Designing an antibody Fv against a nitrogenase subunit

The starting design is an antibody Fv that rests its heavy-chain loops against a helical face of the target, the nitrogenase molybdenum-iron protein alpha/beta subunit from Streptosporangium (the sequence may be a single domain of it). All structures and binding effects described here are inferred by computation rather than measured.

Target: MTDIADEIADWLYPTIEREMNGAQVLAKDGDLLRNLGEKTLGPGGGERFIDHISGSSQVKLNIIQRYLATRETVVAFRERIASGEPLSTEDTLAFTRATIRDETLSEVLSYLAAGYYLRPGFREEWRPTPP

Starting design: VH: QVQLVQSGAEVKKPGASVKVSCKASGYRVTFYDINWVRQATGQGLEWMGWMSMRNGNTGYAQKFQGRVTMTRNTSISTAYMELSSLRSEDTAVYYCARSLPVFPLFGDSRMDVWGQGTTVTVSS VL: QSVLTQPPSVSAAPGQKVTISCSGSSSKIENAYIYWYQQLPGTAPKLLIYSNNKRASGIPDRFSGSKSGTSATLGITGLQTGDEADYYCGTLLLGDEYYTVFGGGTKLTVL

Modelled complex:
Amino acid sequence: MTDIADEIADWLYPTIEREMNGAQVLAKDGDLLRNLGEKTLGPGGGERFIDHISGSSQVKLNIIQRYLATRETVVAFRERIASGEPLSTEDTLAFTRATIRDETLSEVLSYLAAGYYLRPGFREEWRPTPP
Amino acid sequence: QVQLVQSGAEVKKPGASVKVSCKASGYRVTFYDINWVRQATGQGLEWMGWMSMRNGNTGYAQKFQGRVTMTRNTSISTAYMELSSLRSEDTAVYYCARSLPVFPLFGDSRMDVWGQGTTVTVSS
Amino acid sequence: QSVLTQPPSVSAAPGQKVTISCSGSSSKIENAYIYWYQQLPGTAPKLLIYSNNKRASGIPDRFSGSKSGTSATLGITGLQTGDEADYYCGTLLLGDEYYTVFGGGTKLTVL
């Protein structure tokens, strides 16, 4: 059974990469976007808009990377427990903290994905569930 | 568990090529890069280049540009490094190591998991 | 003319502390992250320290890292015979593309 947060990461990471790459293409061939941005956003506005898309995408990708690292930690602890290994007090605390972080980042991924609900391949079951 | 398992030792003659494999398991391989690092006997670590497991993009160290080719087969979670026109100086242990992709805002490319190494001996 | 320079060797007795330096030759290193690797005899390198001063998972707190300007330091306290290894600093730099450099390595002997 596939975890919803893992499904989201698999779809969302390349979706955001395509967004970032698309911004780079527009910037290189971007007289139209820059000209429109200046009329709408003022002098230099188009360039700042393109830069914001690139920067925002990098932040979102980094957030997904932190989810992946946290999930690996949780899985590693679960494998140690499944093998019969007793956890020290320090390891038990670390496992508890990693589990809480994993739950939080899984929720964050749902909210990030919801911003892309119009992109091909978005699934309705990914929508965040209110607390 | 997260691990990288490399192919076995190779003995080659000068002028030949070698292709080392690195099979990943226990993690989501398409979210990481694979680096290749070599170490001649008694010497330090020498970075050869990186490859994205997602799209196959590569960056090679200048010293190896034109002789190294890095490829992958994502269906079997395996990265490959091929070094051509071998010389005796290429005798070394070759390691693969994973890292997260680098973004300009977040320039930390730590190599947190390493393969066991593959010894390549180039001799007449 | 190494980009990162380490002493070739250091030694100390069990229980003592030792520091290993890593000196950068380029101003680009001032804003770069330094990481440290341990290589026990006959084994692959293992990540000890990342982002200048953060310990990798499973690394005891007797290992520490710091960085000031273009110089970085690995500190090891409470030395054990099992700490006898080669230690490498490394960083990521930008030329035409991103590339990784390692220091020359430091052999730690525990006497």

Binder residues carry H: for the heavy chain or L: for the light chain, and residues without a prefix belong to the target. Numbering runs sequentially along each chain rather than following an antibody scheme.

In CDR-H1, H:Phe31 lies against the target's Ala9, Tyr13 and Leu68. From CDR-H3, H:Leu100 meets Gln65, H:Phe103 meets Gln58 and Leu61, H:Leu105 meets Gly55 and Gln58, and H:Phe106 covers Gln58, Val59 and Asn62. Around this packing, arginines form salt bridges with the target's acids: H:Arg28 with Asp6 and Asp10, H:Arg54 with Glu17, and H:Arg98 with Glu72. Hydrogen bonds link H:Tyr32 to Glu72 and the backbone of H:Gln1 to Glu79. Each trial edits the best design so far, called the baseline, and is compared with it.

Trial 1. H:R54S/H:L100P is predicted to destabilize the complex with the target. In the baseline, H:Arg54 of CDR-H2 leans on Tyr13 while pairing with Glu17, and H:Leu100 touches Gln65. Serine lacks arginine's reach and charge, and proline restricts the loop's backbone. Either could hurt, but the variant cannot be placed reliably, so its contacts are unknown. Neither edit is kept.

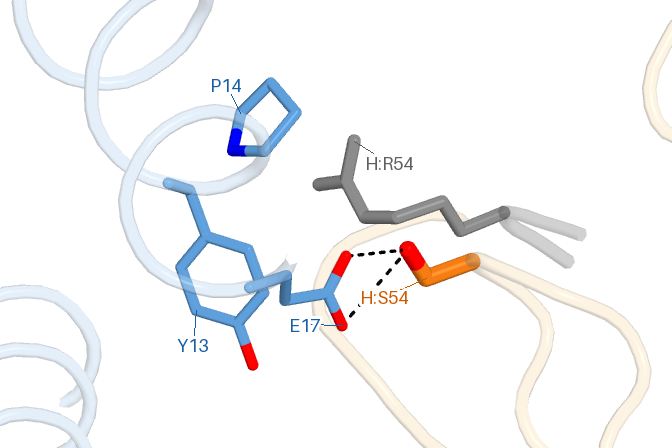
H:R54S near target Tyr13, Pro14 and Glu17, with the old side chain in gray, the new one in orange and target residues in blue. These views use one predicted model apiece and draw its polar contacts as dashes; the text counts only contacts that most of the models share.

Trial 2. The H:F31K/H:P101Q variant is expected to bind far less tightly than the baseline. Its position on the target is uncertain. Lysine brings a charge to a site that faces nonpolar surfaces on Ala9, Tyr13 and Leu68, which is plausibly costly. H:Pro101 only grazes Tyr13 and Gln65, but it may help shape CDR-H3, so its loss could also matter. The baseline stands.

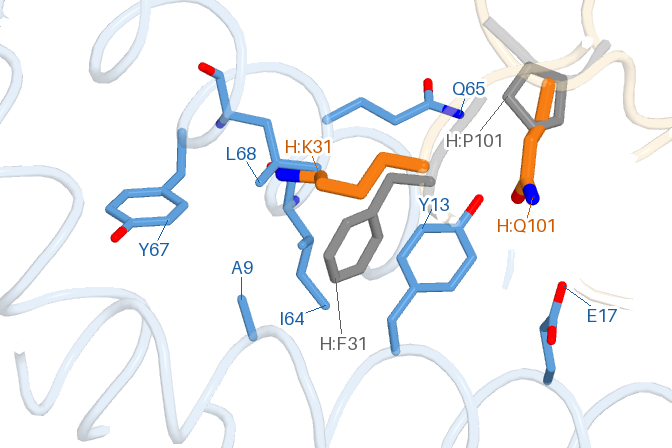
H:F31K/H:P101Q laid onto the baseline pose, with target Ala9, Tyr13, Gln65 and Leu68.

Trial 3. Per the model, binding after H:F31I/H:F106Q moves sharply downward. The pair removes aromatic rings from separate patches, one around Tyr13 and Leu68 and the other around Gln58, Val59 and Asn62. Lost packing is a reasonable guess, but no dependable structure emerges and the effects cannot be separated. Both edits are dropped.

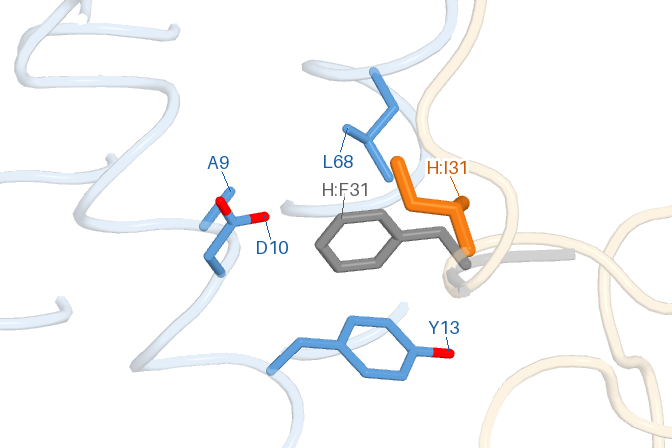
H:F31I laid onto the baseline pose, beside target Ala9, Asp10, Tyr13 and Leu68.

Trial 4. In predicted binding, H:R54L makes the binder inferior to the baseline. Leucine still rests against Tyr13, but the salt bridge to Glu17 is gone. Because one contact survives while the other disappears, this single edit suggests that the charge pairing matters and that nonpolar contact alone cannot replace it. H:Arg54 stays.

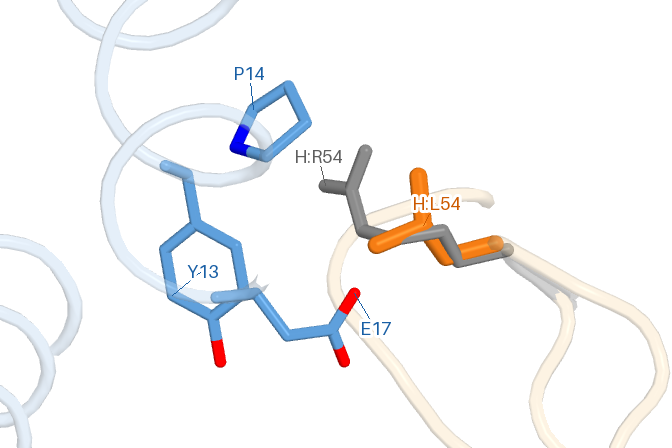
H:R54L beside target Tyr13, Pro14 and Glu17.

Trial 5. When you put H:F31V/H:P101I into the binder, computed affinity falls steeply. Valine is hydrophobic but probably too short to span Ala9, Tyr13 and Leu68 as phenylalanine does, while isoleucine removes proline's constraint on CDR-H3. With no trustworthy placement of the variant, both explanations remain tentative. The pair is discarded.

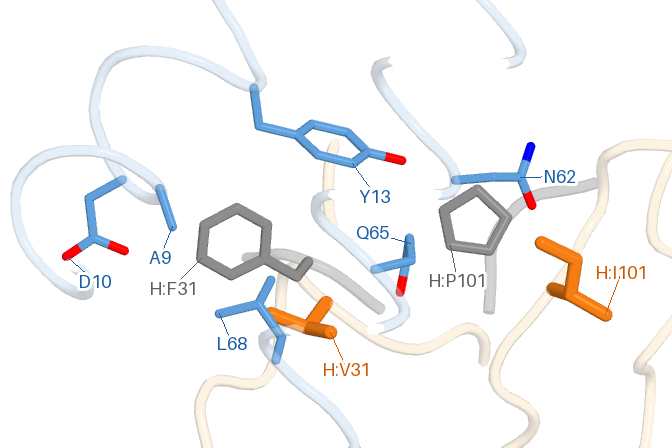
H:F31V/H:P101I among target Ala9, Tyr13, Asn62, Gln65 and Leu68.

Trial 6. The H:L100F variant is modelled to bind the target more strongly than the baseline. Leucine at this CDR-H3 position contacts only Gln65, whereas phenylalanine keeps that contact and also reaches Leu68. Since H:Phe31 touches Leu68 too, the larger ring probably extends an existing hydrophobic cluster and shields more of it from water. H:L100F is carried into the new baseline.

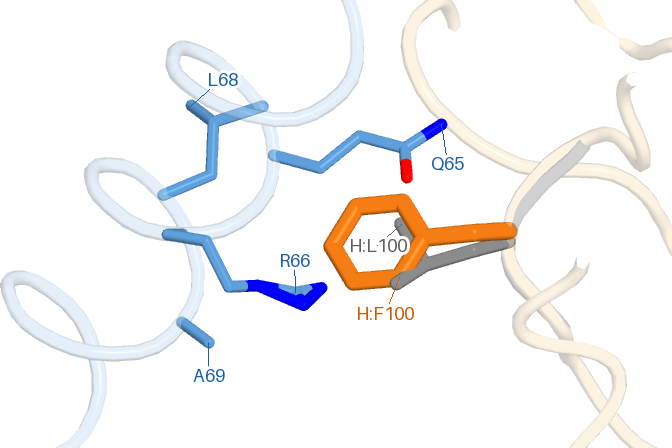
H:L100F with target Gln65, Arg66, Leu68 and Ala69.

Trial 7. The predicted outcome of H:F31R/H:F100H is a greatly destabilized complex. Both phenylalanines that meet Leu68 are replaced, one by a charged chain and the other by a smaller, polar ring. That would be a poor match for a nonpolar patch, although the variant's geometry is too uncertain to confirm it. Both phenylalanines remain.

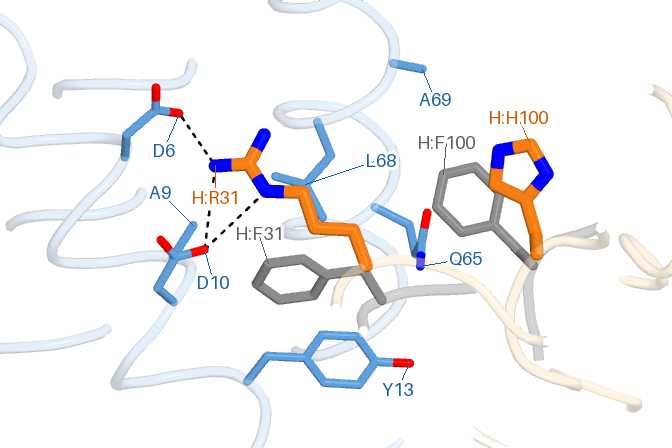
H:F31R/H:F100H near target Ala9, Asp10, Tyr13, Gln65 and Leu68.

Trial 8. The H:R98Y/H:L105Y variant is predicted to bind much less tightly than the baseline. A neutral tyrosine cannot reproduce the salt bridge from H:Arg98 to Glu72. The other tyrosine adds bulk where H:Leu105 fits against Gly55 and Gln58 and hydrogen-bonds to Gln58 through its backbone. No clear binding arrangement emerges to show which matters more, and neither edit is retained.

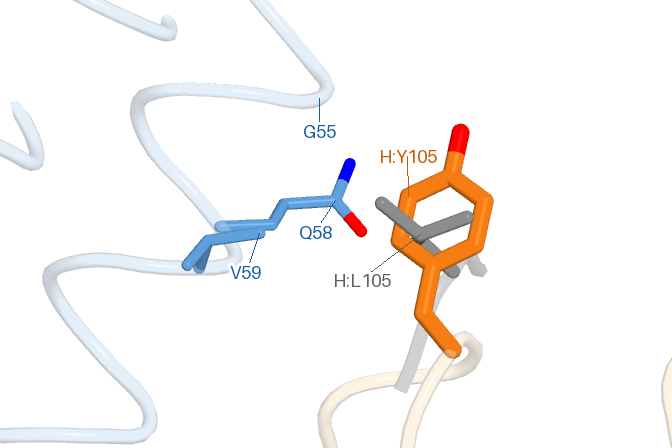
H:L105Y next to target Gly55, Gln58 and Val59.

Trial 9. After H:F31I/H:F103T, modelled binding moves far downward. In the current baseline, H:Phe103 lies against Met20, Gln58 and Leu61, a largely nonpolar surface that a small, polar threonine would struggle to cover. H:Phe31 loses its ring as well, so the blame cannot be assigned to one site, and the new contacts are unresolved. The baseline is unchanged.

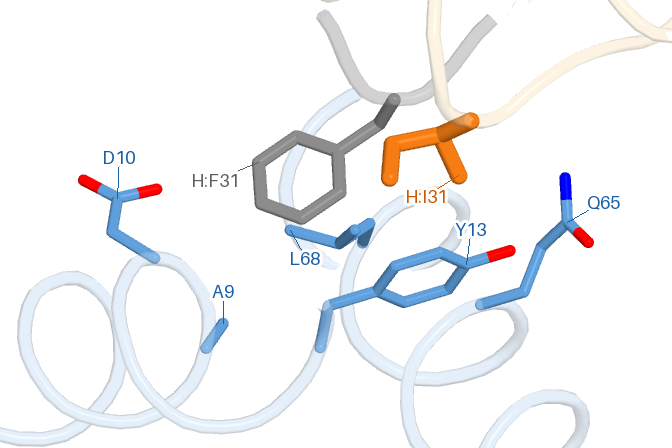
H:F31I with target Ala9, Tyr13, Gln65 and Leu68.

Trial 10. H:R98Y alone is expected to make the binder far inferior to the baseline at binding the target. This isolates one edit from trial 8 and shows that it is enough for a large loss, leaving the effect of H:L105Y unknown. The variant has no well-defined position on the target, but the missing charge opposite Glu72 is a likely cause. H:Arg98 is retained.

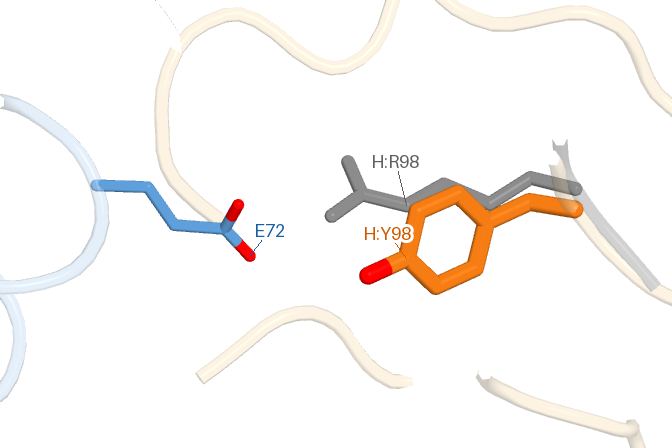
H:R98Y opposite target Glu72.

Trial 11. When you put in H:F31L, predicted affinity falls a long way. Leucine keeps the contacts with Tyr13 and Leu68 but no longer reaches Ala9. Nearby, H:Tyr32 gains contact with Leu68, while H:Arg28 loses its hydrogen bond to the backbone of Asp6. Since even this conservative edit is costly, the site seems to need phenylalanine's size and flat shape as well as its hydrophobicity. H:Phe31 stays.

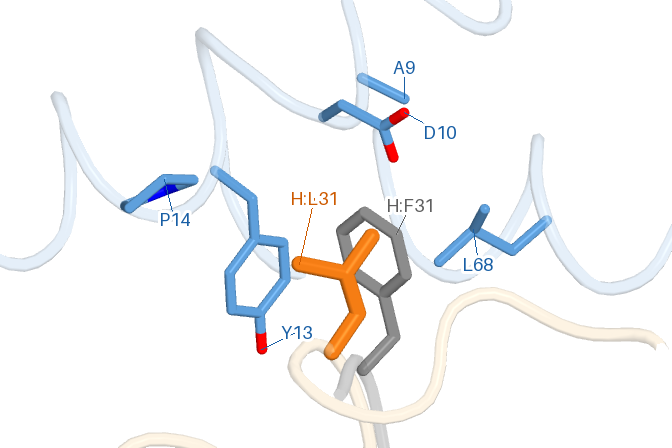
H:F31L beside target Ala9, Tyr13 and Leu68.

Trial 12. The H:L105P/H:F106L variant is computed to bind more strongly than the baseline. H:Pro105 gives up the packing on Gly55 and Gln58 and the backbone hydrogen bond to Gln58, and only brushes Val59. H:Leu106 keeps Asn62 but lets go of Gln58 and Val59. Meanwhile, the backbone of H:Phe103 gains a hydrogen bond to Asn62. The edited residues' own contacts do not explain the gain, though the pair may settle CDR-H3 into a better shape. Both edits join the baseline.

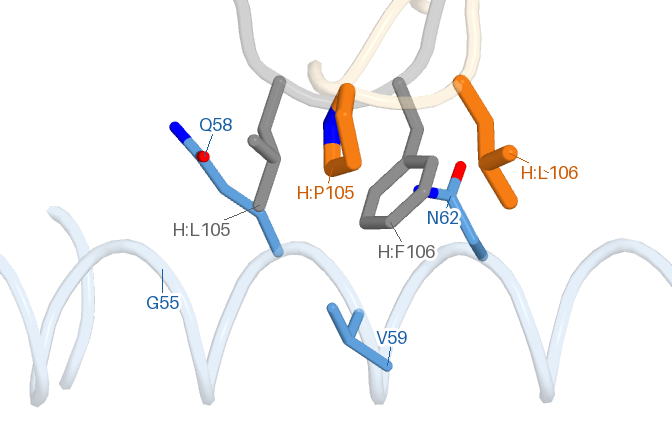
H:L105P/H:F106L with target Gly55, Gln58, Val59 and Asn62.

Trial 13. H:Y32F/H:D108A is predicted to destabilize the complex severely. Without the tyrosine hydroxyl, H:Phe32 loses the hydrogen bond to Glu72 and hardly meets it. H:Asp108 in CDR-H3 forms a salt bridge with Arg66 in this baseline, whereas alanine makes no lasting contact. H:Arg110 no longer sits close to the like-charged Arg66, but any relief is apparently outweighed by one or both lost interactions. The edits are set aside.

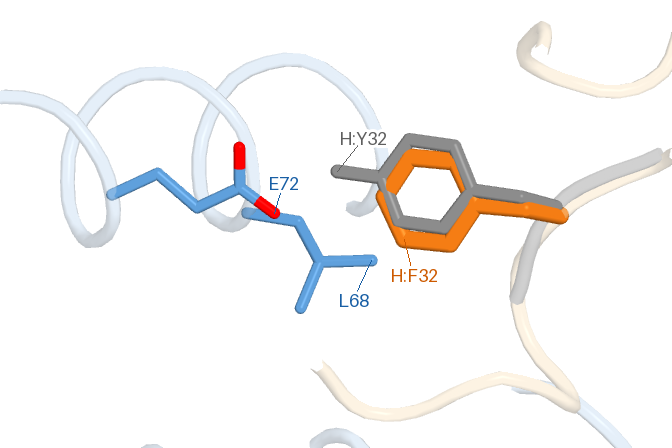
H:Y32F near target Leu68 and Glu72.

Trial 14. The H:R28Y/H:F103N variant is expected to bind far less tightly than the baseline. Tyrosine removes the charge that pairs with Asp6 and Asp10. Asparagine replaces a ring that now contacts Met20, Gln58, Leu61 and Gln65. Either loss could be serious, and the variant cannot be positioned well enough to say more. Neither edit goes forward.

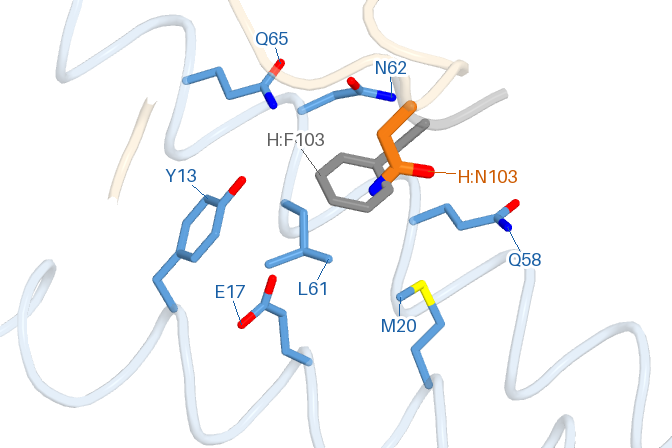
H:F103N laid onto the baseline pose, with target Met20, Gln58, Leu61, Asn62 and Gln65.

Trial 15. Per the model, binding after H:T30K/H:D33N moves upward. Neither original CDR-H1 residue holds a steady contact with the target. H:Lys30 now forms a salt bridge with Asp10, while H:Asn33 still has no lasting partner. Both edits make the loop more positive, which may suit this acidic face, so the lysine cannot take sole credit. Elsewhere, framework H:Val2 comes against Glu72, and L:Asp61 is no longer close to the like-charged Glu90. The hydrogen bonds from H:Arg28 to the Asp6 backbone and from H:Tyr32 to Glu72 are lost. Both edits are carried forward.

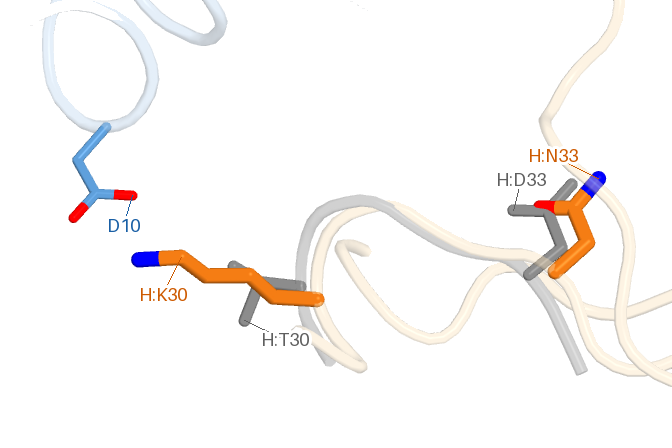
H:T30K/H:D33N with target Asp10.

Trial 16. In computed binding, H:Y32F/H:R98I leaves the binder far inferior to the baseline. H:Tyr32 now only skims Glu72, whereas H:Arg98 still forms a salt bridge with it. Losing that bridge would fit trial 10, but the variant's contacts are undetermined and H:Y32F may contribute. The baseline holds.

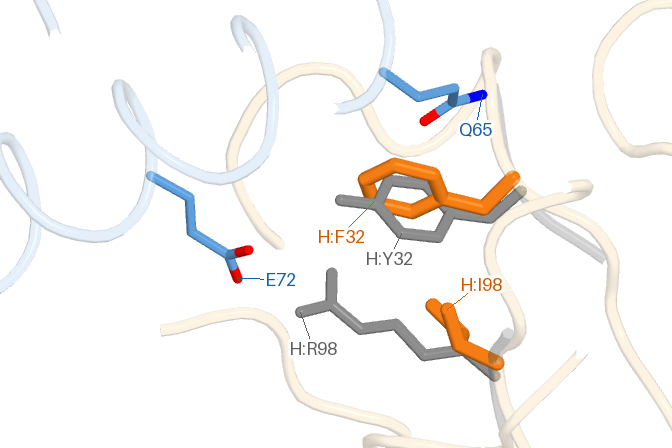
H:Y32F/H:R98I near target Gln65 and Glu72.

Trial 17. When you put H:F100Y/H:L106F into the binder, predicted affinity falls sharply. H:Tyr100 keeps Gln65 but loses Leu68, the contact gained in trial 6, perhaps because the ring shifts to accommodate its hydroxyl. H:Phe106 makes only glancing contact with Asn62, where leucine packs against it. Both positions lose contact despite growing larger, and either could be responsible. The pair is not kept.

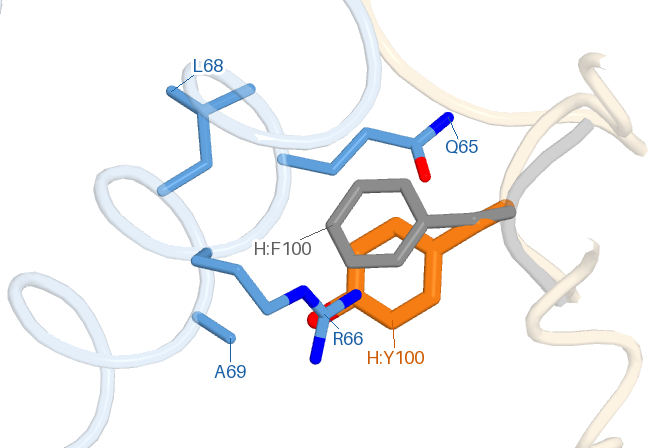
H:F100Y with target Gln65, Arg66, Leu68 and Ala69.

The best design overall comes from trial 15. It carries H:T30K/H:D33N/H:L100F/H:L105P/H:F106L and is predicted to bind far better than the starting design, with a confidently modelled interface.

Final design: VH: QVQLVQSGAEVKKPGASVKVSCKASGYRVKFYNINWVRQATGQGLEWMGWMSMRNGNTGYAQKFQGRVTMTRNTSISTAYMELSSLRSEDTAVYYCARSFPVFPPLGDSRMDVWGQGTTVTVSS VL: QSVLTQPPSVSAAPGQKVTISCSGSSSKIENAYIYWYQQLPGTAPKLLIYSNNKRASGIPDRFSGSKSGTSATLGITGLQTGDEADYYCGTLLLGDEYYTVFGGGTKLTVL

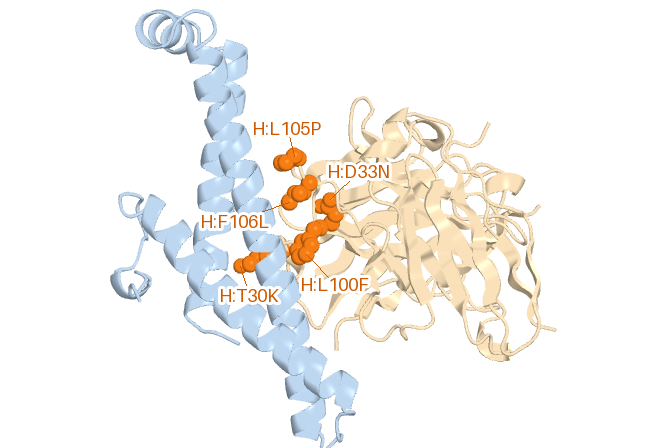
The whole final complex, with the target in pale blue, the binder in pale orange and the side chains that differ from the start as orange spheres.

Against this target, the predictions favor an aromatic center surrounded by positive charges. In the final design, H:Phe31 covers Tyr13 and Leu68, H:Phe100 covers Gln65 and Leu68, and H:Phe103 spreads over Tyr13, Met20, Gln58, Leu61 and Gln65. Around them, H:Arg28 pairs with Asp6 and Asp10, H:Lys30 with Asp10, H:Arg54 with Glu17, and H:Arg98 with Glu72. Single edits support H:Phe31, H:Arg54, H:Arg98 and H:Phe100, while the case for the others rests on contacts and paired edits. The predictions also favor neutral H:Asn33 together with H:Lys30, and H:Pro105 together with H:Leu106, in a CDR-H3 whose backbone hydrogen-bonds to Asn62 and Gln65.

They disfavor replacing the central phenylalanines with smaller or polar side chains, neutralizing the arginines that face target acids, and removing the polar groups of H:Tyr32 and H:Asp108 together. Added bulk is no guarantee of improvement, and seems most useful where it reaches a nonpolar partner such as Leu68.